User: The site on the PE domain-containing protein from Micromonosporaceae is a long, mostly helical surface, where oily side chains lie among glycines, alanines and scattered polar groups. How does a binder match such uneven shape and chemistry?

The target is: MHENLQVHPPALRQGGSHLTTVAEQLAAQWETLRARTAAMGDIFGDDDVGGLIGMSYQVAEEIAAECLGSVVNGLRGFGDGLSLMADQYDLVEQDNDAQFTTMSW

The starting minibinder, 77 residues long, is: SIEKLELLIEVYGLIIKADTINIQVVDEQIALIKDSKSPKDQKEIKELKAKKKFLKKRKKQAQEDKKYYEKVLAAAS

Reply: It lays its first helix along the site, with a little support from its second. Every structure and effect described here comes from a computed prediction, not a measurement. Each round starts from the best design so far and is compared with it.

User: What happens with Asp19Lys in the binder's first helix and Lys40Thr in its second?

Reply: Predicted affinity is about the same, so the starting design stays. Lys19 rests against target Cys67, which the aspartate only grazes, but binder Asn22 and Arg58 lose their contacts with that cysteine, and Arg58 loses its salt bridge to target Glu66. Position 40 has no lasting contact either way.

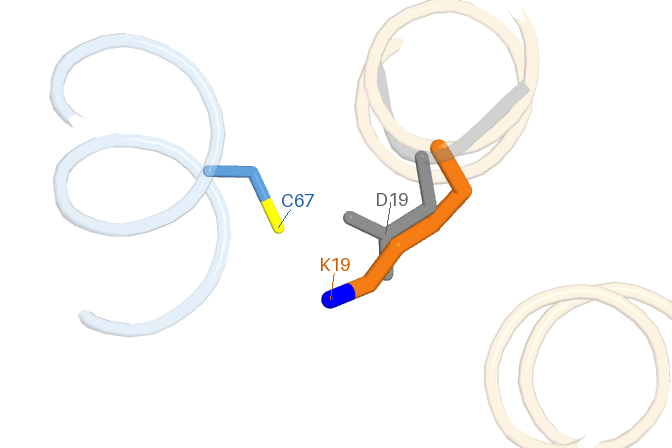
Asp19Lys beside target Cys67, with the old side chain gray, the new one orange and the target blue. Throughout, dashed lines are the polar contacts of just the one model drawn; the description keeps to bonds found in a majority of the models.

User: And Lys4Gly with Val11Leu, both in the first helix?

Reply: This variant is predicted to bind more tightly and becomes the best design so far. Gly4 gives up the lysine's packing on target Ile43. Leu11 keeps the valine's contacts with target Leu33, Tyr57 and Ala60, and extends to Trp30 and Glu61. This round alone cannot say which change matters.

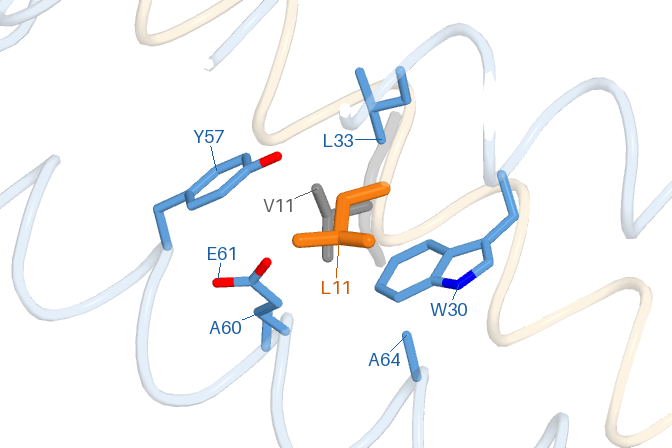
Val11Leu among target Trp30, Leu33, Tyr57, Ala60 and Glu61.

User: What about Glu28Leu, farther along that helix?

Reply: Predicted affinity is much higher, and the change is carried forward. The glutamate has no stable partner, whereas leucine settles against target Gly15, Leu19 and Phe78. Glycine's lack of a side chain probably leaves a hollow, with oily walls that suit leucine better than a charged group. Binder Leu32 also gains target Gly81 and Leu82, and binder Asn22 forms a hydrogen bond to target Ser70.

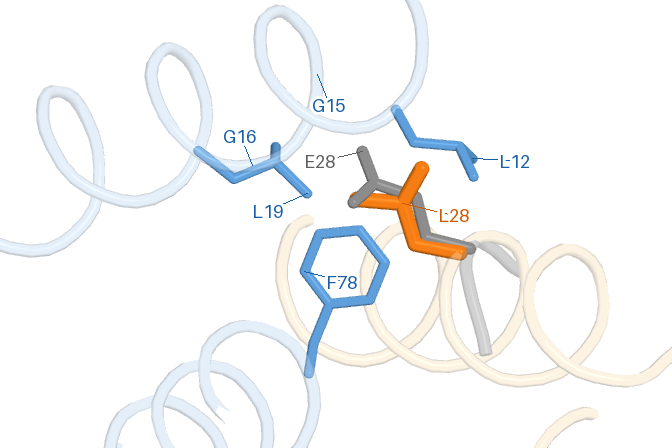
Glu28Leu near target Gly15, Leu19 and Phe78, with the old binder laid onto the new pose.

User: Suppose Leu11Val puts the original residue back?

Reply: That is predicted to be harmless but no improvement, so Leu11 stays. Valine lets go of target Glu61 while holding Trp30, Leu33, Tyr57 and Ala60. Since the two residues fare alike, the earlier paired gain may owe more to Lys4Gly, though the contacts at position 4 do not show why.

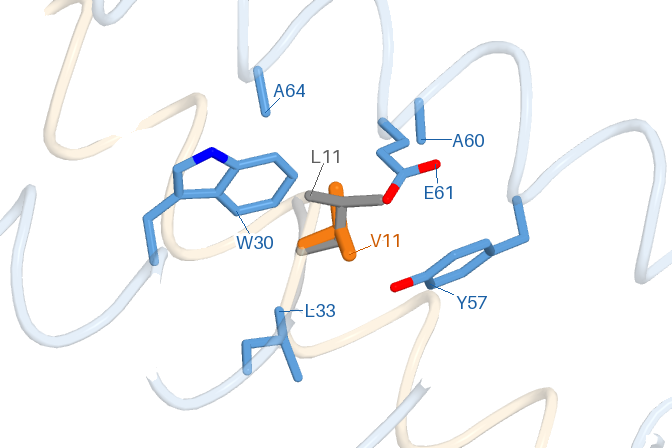
Leu11Val facing target Trp30, Leu33, Tyr57, Ala60 and Glu61.

User: How does Ala31Leu, late in the first helix, fare?

Reply: It is computed to be neutral and is not kept. Leucine packs against target Leu12, which alanine only brushes, and binder Gln29 gains target Phe78. Added nonpolar contact does not automatically improve a design.

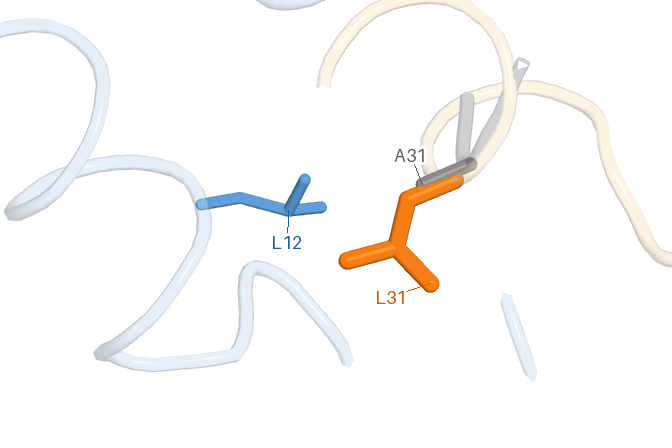
Ala31Leu next to target Leu12.

User: And the binder's nearby Gln29Ile?

Reply: Affinity is expected to stay much the same, so the glutamine remains. It skims target Gly74 and Phe78, while isoleucine lies against Phe78, Met103 and Trp105. The contacts do not explain why this oily pairing brings no benefit.

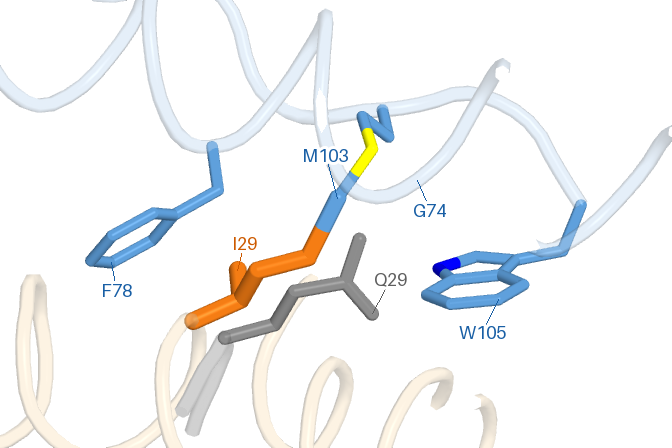
Gln29Ile with target Gly74, Phe78, Met103 and Trp105.

User: What do Leu7Tyr and Leu28His do, toward opposite ends of that helix?

Reply: Together they are expected to reduce affinity sharply, and both are dropped. Tyr7 keeps target Met40 and Ile43 but trades Tyr57 for Leu33, Thr37 and Arg36, hydrogen bonding to the arginine. His28 retains only target Phe78, losing Gly15 and Leu19. A flat, polar ring may fill that hollow poorly, but the tyrosine could share the blame.

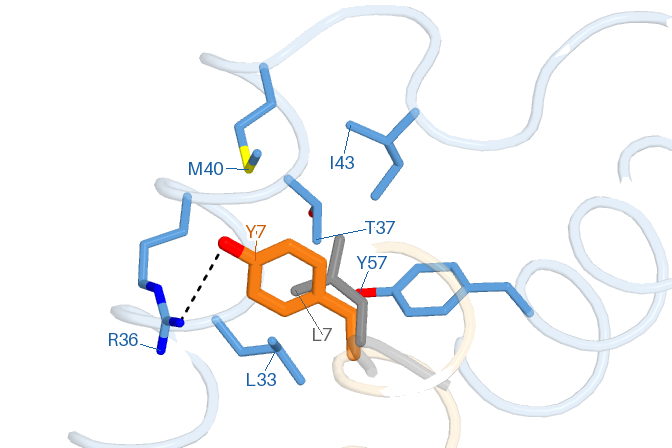
Leu7Tyr among target Leu33, Arg36, Thr37, Met40, Ile43 and Tyr57.

User: What about Glu10Trp in the first helix?

Reply: Predicted affinity hardly moves, and Glu10 stays. Tryptophan gives up the salt bridge to target Arg36, keeps Leu33 and adds Thr32. Either the new packing compensates, or the salt bridge is worth little, as is common where water competes for the charges.

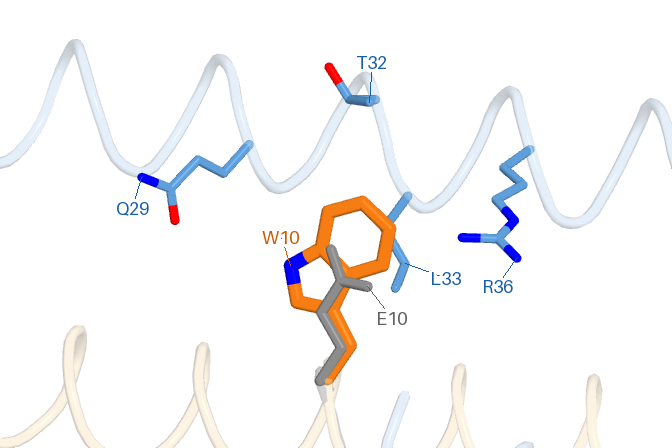
Glu10Trp beside target Thr32, Leu33 and Arg36.

User: And Ser1Leu at the binder's tip, with Lys51Tyr in the second helix?

Reply: The pair is computed to be unfavorable and is set aside. Leu1 meets target Val49 but loses the serine's hydrogen bond to the backbone of Ile43. Either residue at 51 merely grazes target Ser70, while binder Asn22 loses its bond to that serine. The lost hydrogen bonds may be the cost, though neither change is isolated.

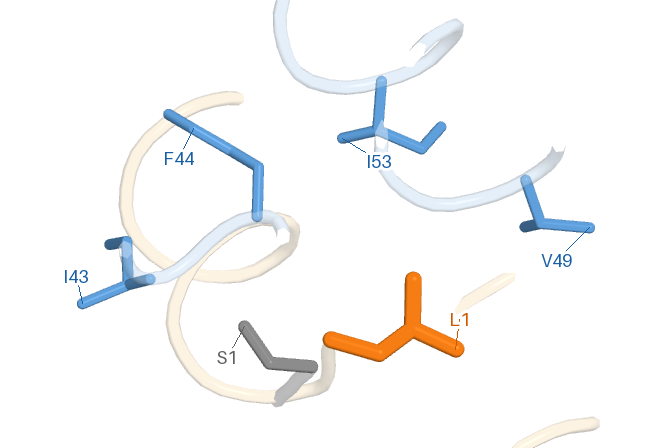
Ser1Leu near target Ile43, Phe44, Val49 and Ile53.

User: What if Leu11Val comes with Leu14Ile, one helical turn away?

Reply: The combination is predicted to be helpful, giving a new best design so far. Both positions release target Leu33, and Val11 also leaves target Glu61. Ile14 keeps target Leu26, Gln29 and Trp30. Farther off, binder Gln29 gains a hydrogen bond to the backbone of target Gly74 and packing on Phe78. Because Leu11Val alone is neutral, Ile14 seems to make the difference, at least beside valine, perhaps because branching nearer the backbone fits better.

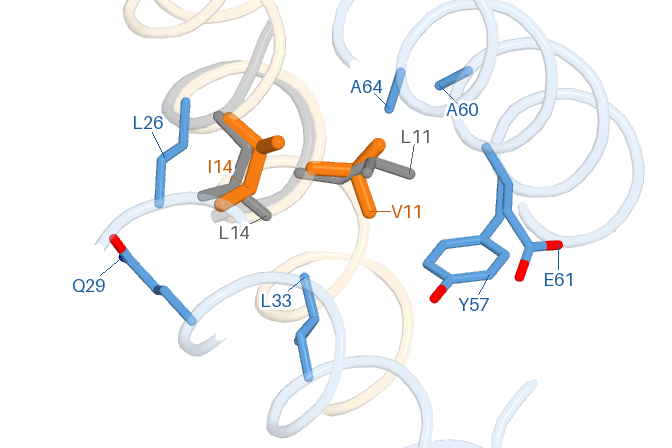
Leu11Val and Leu14Ile with target Leu26, Gln29, Leu33, Tyr57 and Ala60.

User: How about Lys17Tyr and Asn22Gly, midway along the first helix?

Reply: This design is predicted to bind far more weakly and is discarded. Tyr17 keeps the lysine's contact with target Leu26 and adds Val22. Gly22 forfeits the asparagine's packing and its hydrogen bonds to target Ser70 and the backbone of Cys67 and Val71. Glycine also tends to loosen helices, making it the likelier culprit, although the tyrosine cannot be cleared.

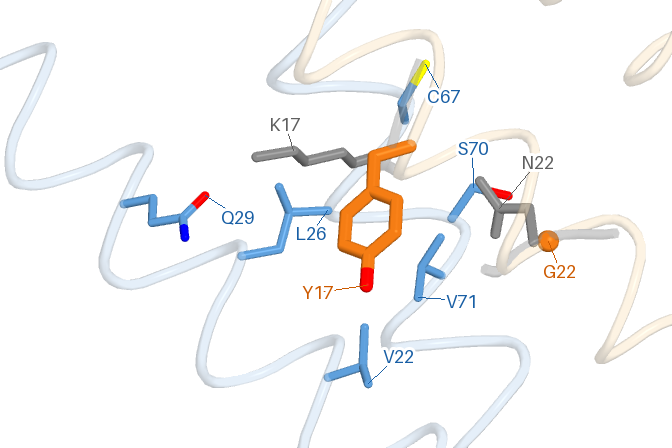
Asn22Gly and Lys17Tyr with target Val22, Leu26, Cys67, Ser70 and Val71.

User: What comes of Leu8Gln with Leu28Ile in the same helix?

Reply: Predicted affinity is much lower, so both leucines stay. Leu8 packs against target Ser56 and Tyr57; glutamine hydrogen bonds to the serine and to the tyrosine's backbone, which may not repay the cost of shedding water. Ile28, like histidine, holds target Phe78 but misses Gly15 and Leu19. Shape may therefore matter as well as oiliness, but the two effects cannot be separated.

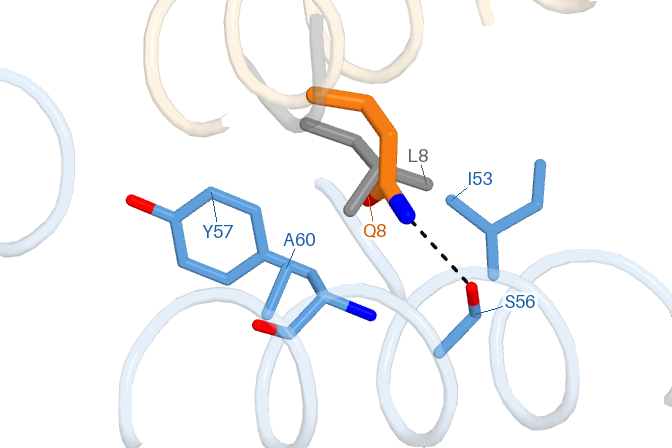
Leu8Gln beside target Ile53, Ser56, Tyr57 and Ala60.

User: And Leu32Met, near the end of that helix?

Reply: It is predicted to be harmless, without a gain, and Leu32 remains. Methionine covers the same target residues, Phe78, Gly81, Leu82 and Met85, and adds Leu12. This patch seems to accept either nonpolar chain.

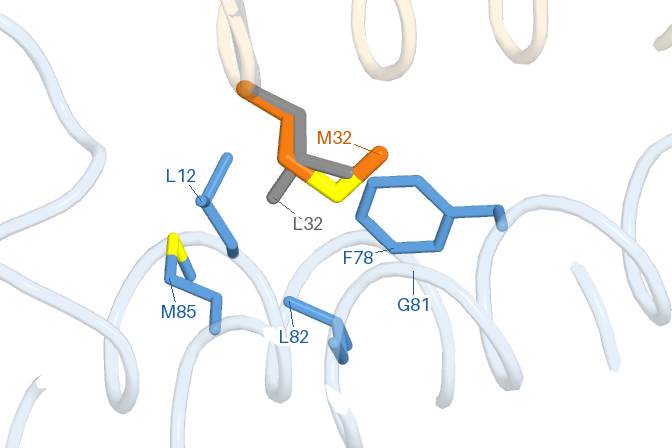
Leu32Met among target Leu12, Phe78, Gly81, Leu82 and Met85.

User: What about Ser1Tyr at the tip and Leu5Tyr early in the first helix?

Reply: They are predicted to be harmful together and are not kept. Where serine makes only glancing contact, Tyr1 hydrogen bonds to target Asp47 and lies against it, Val49 and Ile53. Tyr5 rests on target Ile53 just as leucine does. These contacts leave the decline unexplained.

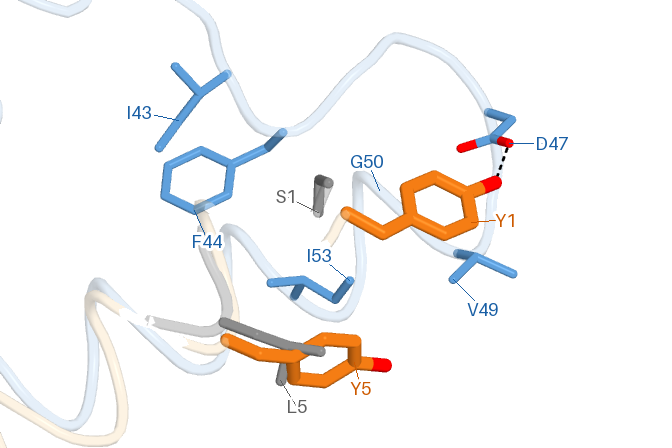
Ser1Tyr and Leu5Tyr near target Asp47, Val49 and Ile53.

User: How do Asp19Val and Leu28Met fare in the first helix?

Reply: The variant is predicted to bind more weakly, so neither change is adopted. Val19, like aspartate, hardly reaches target Cys67, and binder Arg58 loses its packing there. Met28 keeps target Gly15, Leu19 and Phe78 and adds Leu12 and Gly16. Its flexible chain may cost more to hold in place, but the valine could also be responsible.

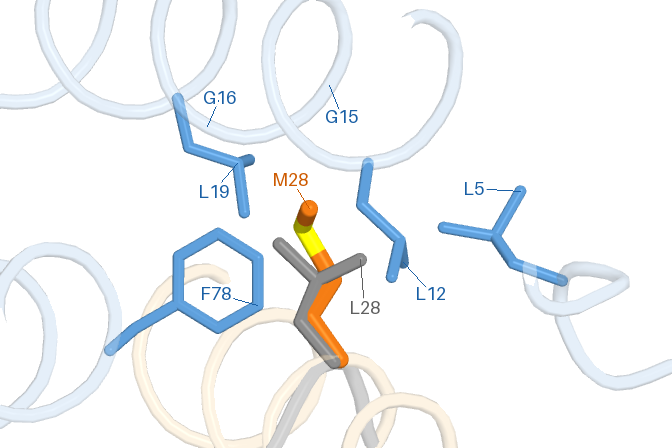
Leu28Met among target Leu12, Gly15, Gly16, Leu19 and Phe78.

User: And the first-helix neighbors Gln24Glu and Val25Ile?

Reply: Computed affinity is essentially unchanged, and the best design so far stands. Position 24 leans on target Leu19 with or without a charge. Ile25 adds target Val71 to the valine's partners, Gly74 and Leu75, while binder Gln29 loses its bond to target Gly74. Small gains and losses may cancel.

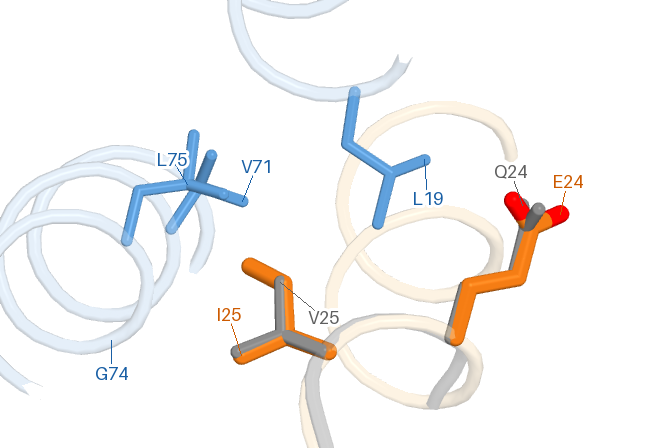
Val25Ile and Gln24Glu with target Leu19, Val71, Gly74 and Leu75.

User: What about Leu7Ile in the first helix with Arg58Phe in the second?

Reply: The pair is computed to be neutral and is not carried forward. Ile7 keeps target Thr37, Ile43 and Tyr57 and adds Met40. Phe58 stays on target Cys67, exchanging the salt bridge with Glu66 for contact with Ile63. This salt bridge also looks replaceable, at least in this pairing.

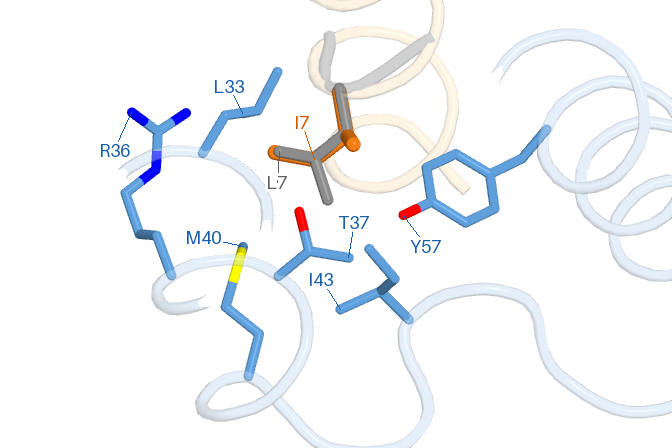
Leu7Ile among target Thr37, Met40, Ile43 and Tyr57.

User: And Val11Leu with Val25Thr, along the first helix?

Reply: Little difference in affinity is predicted, so both valines stay. Leu11 regains target Leu33 and Glu61. Threonine, shaped like valine but bearing a hydroxyl, still sits on target Gly74 and Leu75, suggesting that some polarity is tolerated there.

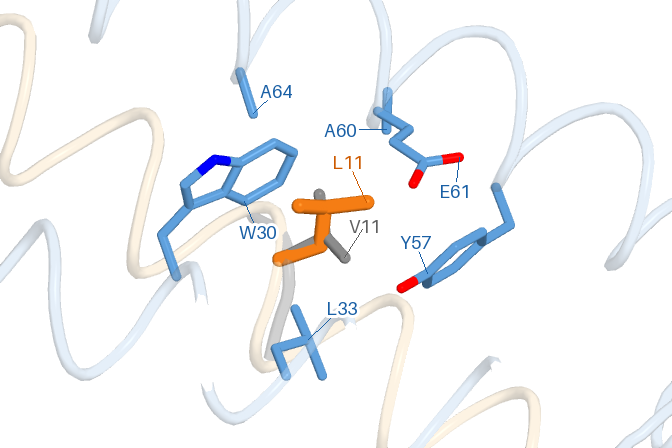
Val11Leu facing target Trp30, Leu33, Tyr57, Ala60 and Glu61.

User: What do Ile21Trp and Ala31Ser do in that helix?

Reply: They are computed to be strongly unfavorable and are rejected. Trp21 keeps target Val22 and Val71, loses Ala23 and spreads onto Leu19, Leu26 and Leu75. Meanwhile binder Ile14 shifts off target Leu26 and Gln29, and binder Gln24 leaves target Leu19. The bulky ring may be displacing its neighbors, although Ser31, which loses alanine's faint touch on target Leu12, may contribute.

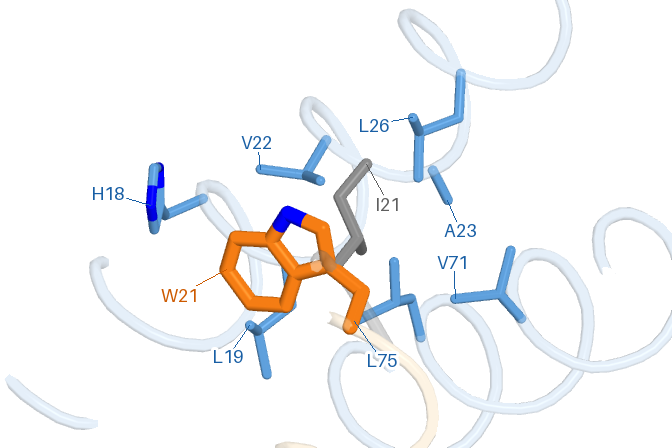
Ile21Trp among target Leu19, Val22, Ala23, Leu26, Val71 and Leu75.

User: Which design comes out best overall?

Reply: The one carrying Lys4Gly, Leu14Ile and Glu28Leu, with position 11 back at valine. It is predicted to bind far more tightly than the start, and its interface is modelled with confidence.

Its sequence is: SIEGLELLIEVYGIIIKADTINIQVVDLQIALIKDSKSPKDQKEIKELKAKKKFLKKRKKQAQEDKKYYEKVLAAAS

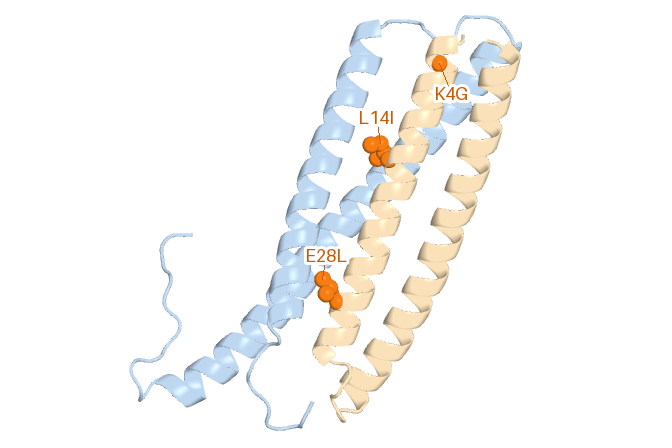
The whole final complex, with the target pale blue, the binder pale orange and side chains that differ from the start as orange spheres.

User: So what does this target want from a binder?

Reply: The predictions favor a long helix with a nonpolar face, built from binder positions 7, 8, 11, 14, 15, 18, 21, 25, 28 and 32. The clearest preference is leucine at 28, against target Gly15, Leu19 and Phe78. They also favor isoleucine at 14, beside target Trp30, and possibly glycine at 4. Within that oily face, binder Asn22 appears worth keeping for its hydrogen bonds to the target helix.

There is latitude for valine or leucine at binder position 11, leucine or methionine at 32, and valine, isoleucine or threonine at 25. The salt bridges from 10 and 58 seem negotiable.

The predictions disfavor designs with glycine at 22, large rings at 7 or 21, glutamine at 8, bulky residues at 1, or histidine, isoleucine or methionine at 28, though each of these warnings rests on paired changes. Overall, they favor side chains that fit their site over ones that simply touch more of the target.